# Varying a nanobody against a gene transfer agent family protein

The target is a gene transfer agent family protein from the Rhizobium/Agrobacterium group.

Target sequence: MAGHGSITLDWADGEYTFRLPLKQLEELEQRFDRSIFVITDRMATRTATSSEIREVLRLGLIGGGAKPADALPLVRKYVDERPLDENRDTAHVICLAALARVHGDGVSAGENVAELSGSTSPPSMEPQS

Starting nanobody, numbered sequentially along the chain: EVQLVESGGGLVQPGGSLRLSCAASGYTFSIVATGWYRQAPGKGREFVAAIVGGDSIYYADSVKGRFTISRDNSKNTVYLQMNSLRAEDTAVYYCAAYARGPGVKLYWGQGTQVTVSS

All structures and binding effects here come from computer prediction rather than measurement.

## 1. V104M

The binder's V104, in CDR3, nestles against target L9, D89, T90 and V93, and its backbone hydrogen-bonds to T90. The predicted effect of V104M on binding, judged against the starting sequence, is a large reduction. The variant has no reliable pose. Methionine may be too long for a site that fits compact valine.

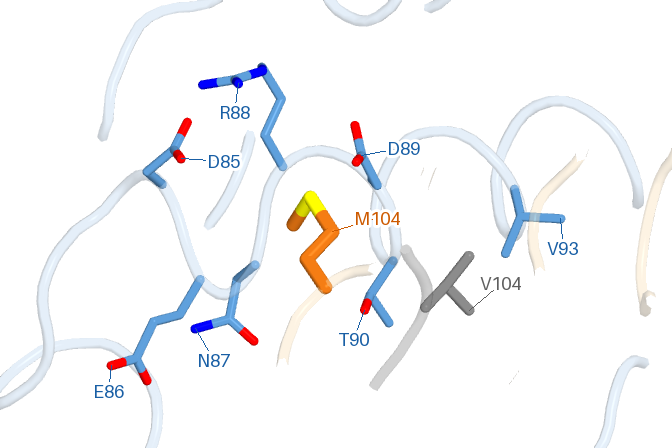
V104M overlaid on the earlier pose near target D89, T90 and V93, with the old side chain gray, the new one orange and target residues blue. Throughout, dashed lines are the polar contacts of just the one model drawn; only those that persist from model to model count as bonds in the text.

## 2. L106F

Also in CDR3, L106 rests on target D89 and hydrogen-bonds to it through the backbone. In terms of predicted binding, L106F makes the binder far inferior to the parent sequence. No dependable complex emerges, perhaps because a rigid ring cannot settle where leucine does.

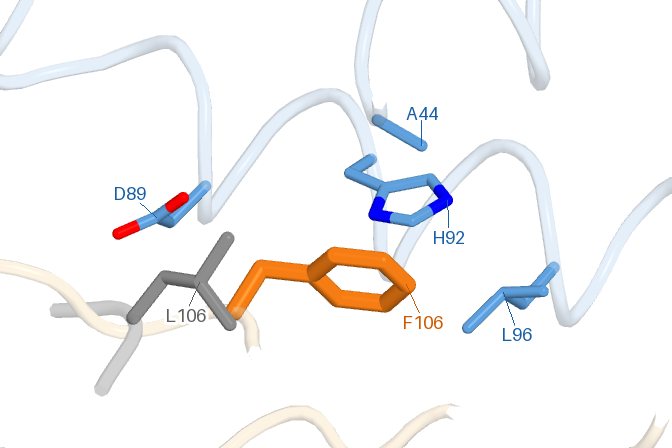
L106F with target A44, D89, H92 and L96.

## 3. Y98S

CDR3's Y98 lies across target helix residues H92, V93 and L96 and hydrogen-bonds to H92. In this model, Y98S appears to leave the binder much worse at binding. Its placement becomes uncertain. Serine keeps a hydroxyl, but probably lacks the reach and surface to cover this patch.

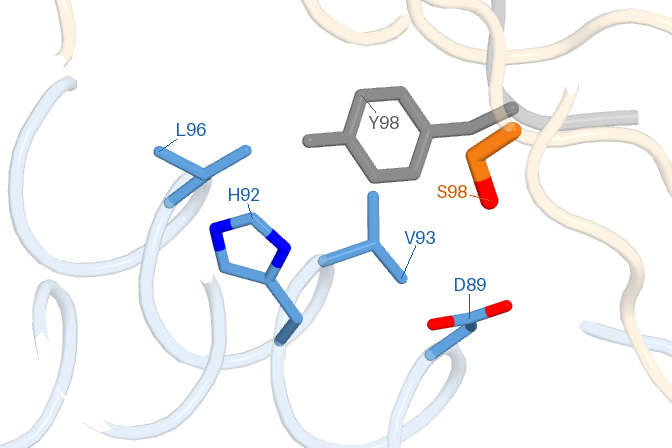
Y98S overlaid on the earlier pose, with target D89, H92, V93 and L96.

## 4. G101P

G101 in CDR3 only grazes target D10. The short version for G101P: binding is predicted to be much worse. Proline also grazes D10, but the binder shifts. Its V104 loses both the T90 hydrogen bond and the V93 contact, and framework Y37 leaves target A44. The loop may need a backbone shape that glycine allows and proline forbids.

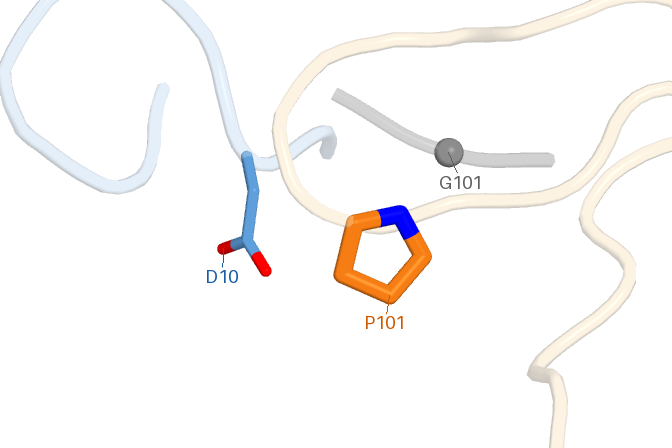
G101P beside target D10.

## 5. G53N

G53 in CDR2 has no lasting contact with the target. For predicted binding, G53N is beneficial. The pose adjusts, and asparagine hydrogen-bonds to the backbone of target S6. Its short polar side chain likely supplies an anchor that glycine cannot. This variant becomes the parent sequence.

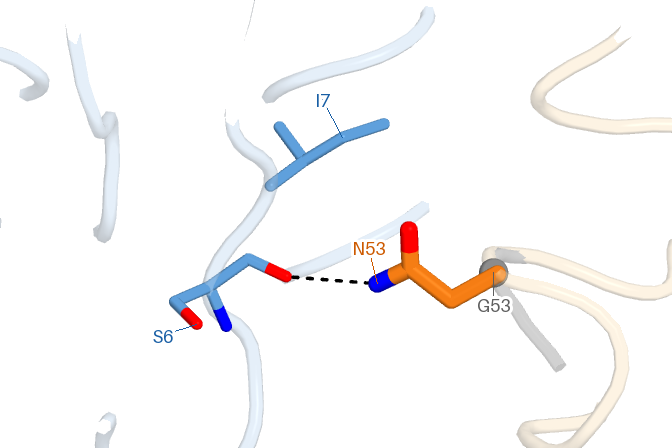
G53N near target S6 and I7, with the old binder overlaid on the new pose.

## 6. Y98R

Y98R replaces the binder tyrosine that covers target H92, V93 and L96 and hydrogen-bonds to H92. The computed effect on binding, relative to the parent sequence, is a steep reduction. No trustworthy pose is found. Arginine is long, but a flexible, charged chain is probably a poor substitute for a flat ring on this largely nonpolar patch.

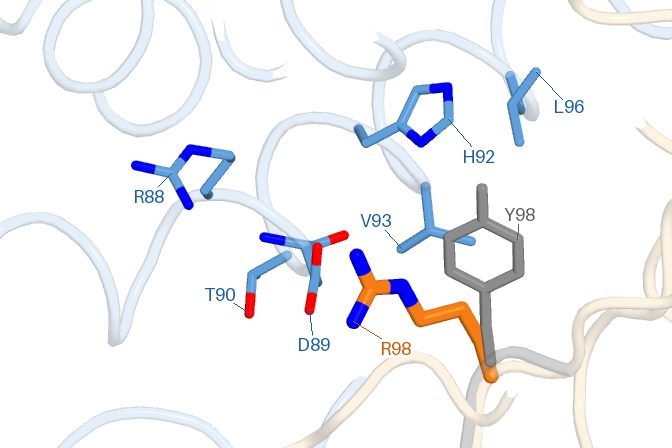
Y98R overlaid on the earlier pose, with target residues including D89, H92, V93 and L96.

## 7. N53I

The binder's N53 hydrogen-bonds to the backbone of target S6. In terms of modelled binding, N53I leaves the variant far behind the parent sequence. The binder takes a different pose, in which isoleucine has no stable contact. Its side chain cannot hydrogen-bond, and its branched bulk may also fit badly here.

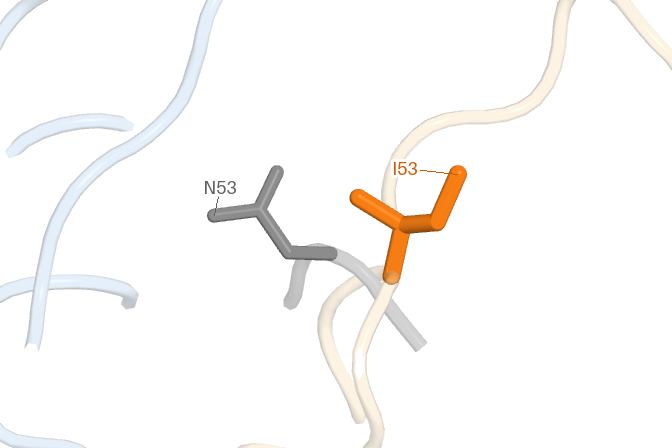
N53I with the old binder overlaid on the new pose, and no target residue near enough to draw.

## 8. P102L

P102 in CDR3 just brushes target D10. In this model, P102L appears to weaken binding greatly. Leucine brushes D10 too, but the pose moves. The binder's Y98 gains contact with target D89, while its V52 leaves target A100, Y58 leaves F37, and R100 loses a hydrogen bond to the T8 backbone. Proline's role may be to hold the loop in shape.

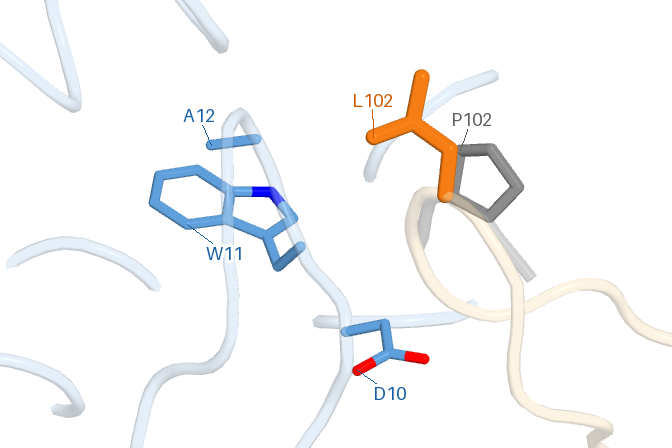
P102L with target D10, W11 and A12.

## 9. Y58L

CDR2's Y58 sits against target F37, L99 and A100. The short version for Y58L: likely no change in predicted binding. In a shifted pose, leucine keeps L99 and A100 but loses F37, so a smaller hydrophobic side chain seems sufficient. The parent sequence keeps tyrosine.

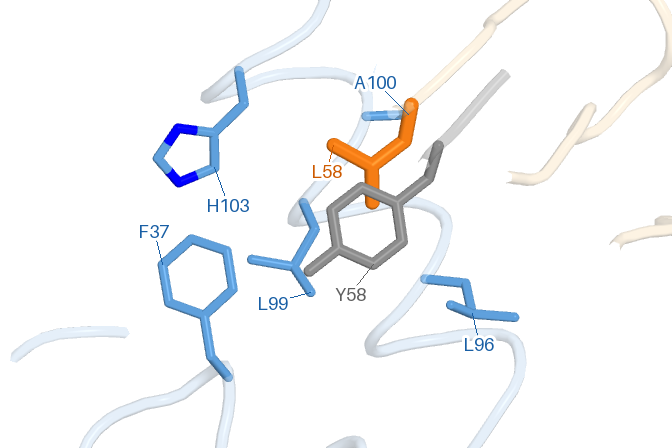
Y58L with target residues including F37, L99 and A100.

## 10. I57E

I57 in CDR2 forms a backbone-to-backbone hydrogen bond with target R101. For predicted binding, I57E is inconsequential. Glutamate retains that bond, and also touches and hydrogen-bonds to target H103. As the pose shifts, binder R100 picks up target L9 but loses its T8 hydrogen bond, and binder Y37 loses its bond to H92. Gains and losses may cancel, and the replacement is not kept.

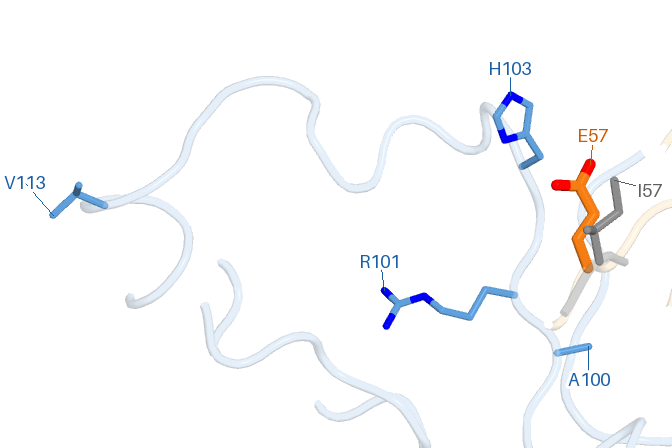
I57E with target A100, R101, H103 and V113.

## 11. Y98L

Y98L puts leucine in place of the binder ring that hydrogen-bonds to target H92 and spans H92, V93 and L96. The predicted effect on binding, judged against the parent sequence, is a reduction.

Leucine touches D89, H92 and V93, but misses L96 and the hydrogen bond. In the shifted pose, binder Y58 gains target H103 and L106 gains H92, while V32 loses L9 and I57 loses its bond to R101. The penalty is milder than with serine or arginine, suggesting that hydrophobic bulk does part of tyrosine's job.

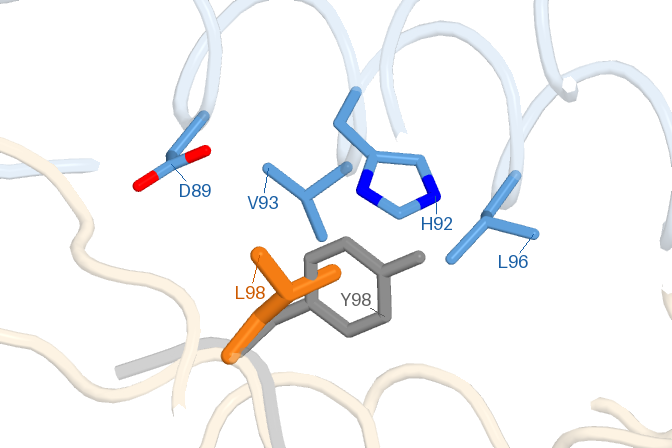
Y98L near target D89, H92, V93 and L96, with the old binder overlaid on the new pose.

## 12. Y98S

Y98S now appears in the G53N background, again removing the ring that meets target H92, V93 and L96. In terms of expected binding, the variant is far inferior to the parent sequence. Once more there is no reliable pose. The added bond to target S6 apparently cannot make up for uncovering the helix.

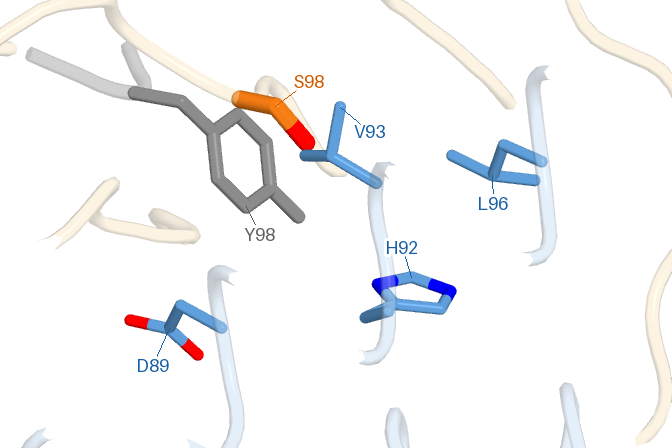
Y98S with target D89, H92, V93 and L96.

## 13. N53F

N53F replaces the binder amide that hydrogen-bonds to the target's S6 backbone. In this model, it appears to leave the binder much worse at binding. The pose changes, and phenylalanine finds no consistent partner. Together with isoleucine, this suggests that bulky nonpolar groups do not suit a spot facing polar backbone.

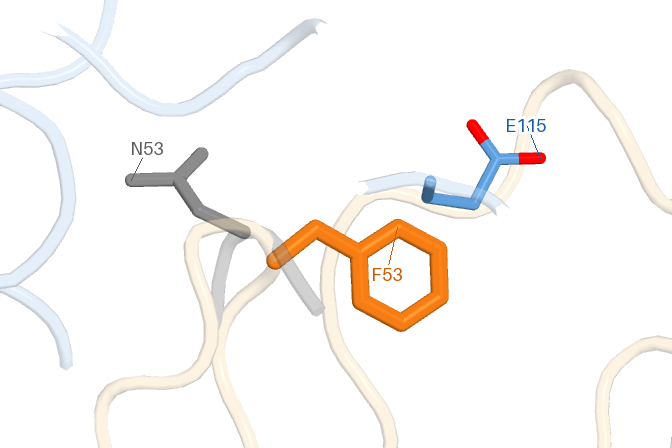
N53F near target E115, with the old binder overlaid on the new pose.

## 14. V52H

V52 in CDR2 tucks against target L96, A97 and A100. The short version for V52H: much weaker binding is predicted. The variant cannot be placed with confidence. Histidine is larger and more polar than valine, and plausibly crowds this nonpolar surface.

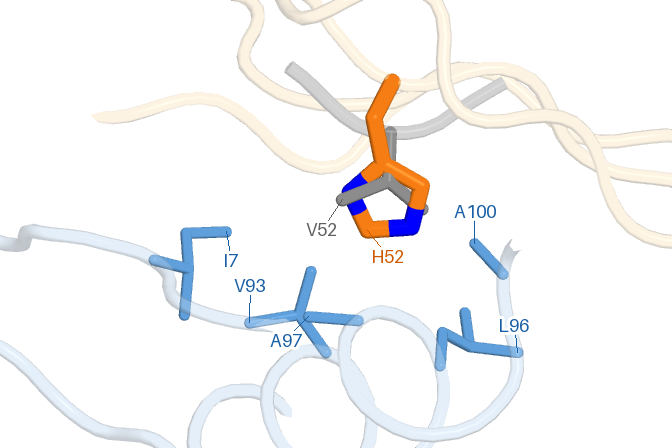
V52H overlaid on the earlier pose, with target residues including L96, A97 and A100.

## 15. R100Q

The binder's R100, in CDR3, hydrogen-bonds to the backbone of target T8. For predicted binding, R100Q is helpful. With a shift in pose, glutamine lies against target L9 and D10 and hydrogen-bonds to the D10 backbone instead. Although D10 is acidic, a shorter, neutral side chain seems to fit this strand better than a positive one. G53N/R100Q becomes the parent sequence.

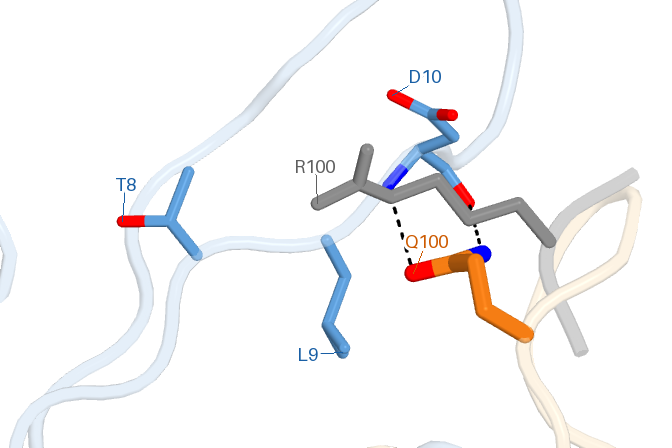
R100Q with target T8, L9 and D10.

## 16. Y27T

Y27 in CDR1 makes no persistent contact with the target. The computed effect of Y27T on binding, compared with the parent sequence, is neutral. The pose shifts, but threonine makes no stable contact either, so the position probably contributes little. The parent sequence is unchanged.

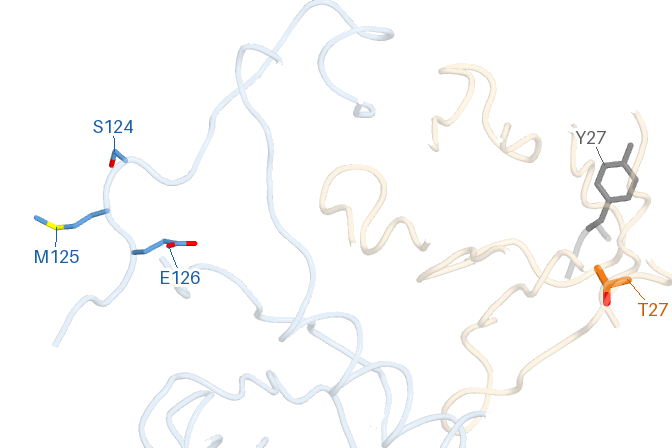
Y27T with target S124, M125 and E126.

## 17. F29S

F29, also in CDR1, has no regular target partner. In terms of predicted binding, F29S is on par with the parent sequence. Serine likewise finds none. The pose moves so that framework F47 meets target L96 and binder Q100 stops packing against D10, possibly an even trade. The replacement is not carried forward.

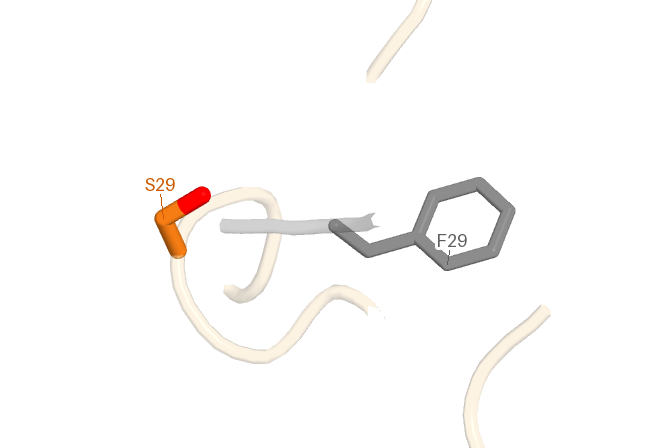
F29S with the old binder overlaid on the new pose, and no target residue within drawing range.

## 18. F29A

F29A trims the same binder phenylalanine, which lacks any steady target contact. In this model, it appears to leave binding no better or worse. Alanine has no lasting contact either. In the shifted pose, binder F47 and Y58 both gain target L96, while Y37 loses packing with A44 and Q100 with D10. As with serine, the ring seems dispensable for binding, though the parent sequence retains it.

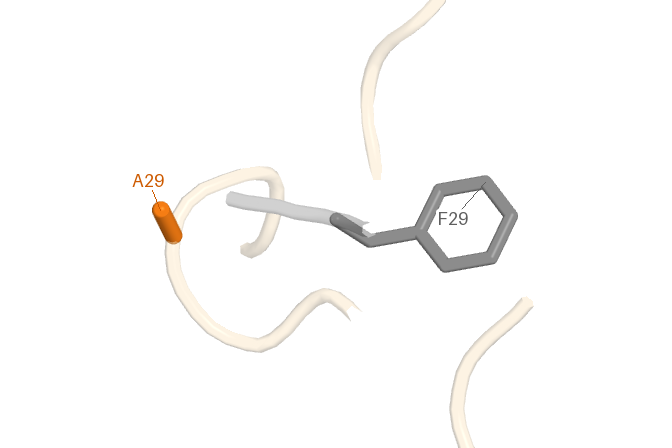
F29A with the old binder overlaid on the new pose, and no target residue close enough to show.

## What this target wants from a binder

The best design overall is G53N/R100Q, which has a confidently modelled interface and is predicted to bind far better than the starting nanobody.

Final sequence: EVQLVESGGGLVQPGGSLRLSCAASGYTFSIVATGWYRQAPGKGREFVAAIVNGDSIYYADSVKGRFTISRDNSKNTVYLQMNSLRAEDTAVYYCAAYAQGPGVKLYWGQGTQVTVSS

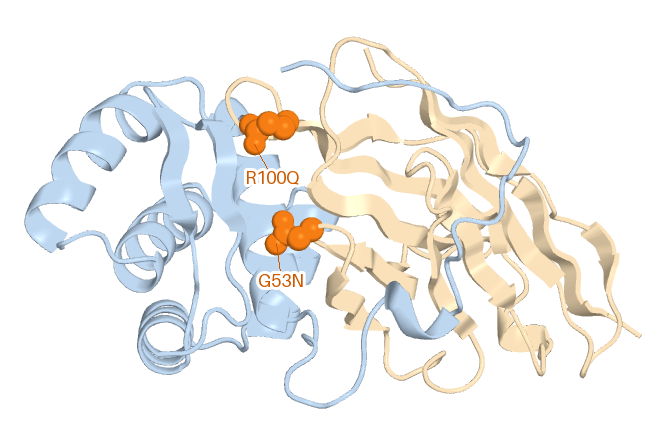
The final complex, with the target pale blue, the binder pale orange and the side chains that differ from the start as orange spheres.

The predictions favor closely fitted hydrophobic side chains along the target surface from D89 to A100. On the binder, that means valines at 52 and 104, leucine at 106, and tyrosine at 98, which combines a broad ring with a hydrogen bond to target H92. Binder position 58 accepts tyrosine or leucine.

Along the target's S6 to D10 stretch, they favor neutral amides that hydrogen-bond to backbone: binder N53 to S6 and Q100 to D10. The binder's own backbone adds bonds from I57 to target R101, G103 to D10, V104 to T90 and L106 to D89. Binder V32 on target I7 and L9, S56 on A100, and Y37 on A44 and H92 complete the interface, though none of those three was varied.

The predictions argue against larger side chains at binder positions 52, 104 and 106, bulky nonpolar ones at 53, and giving up Y98. They also favor keeping binder G101 and P102, which hardly touch the target but probably shape CDR3. Binder positions 27, 29 and 57 tolerate the replacements tried, with no predicted gain.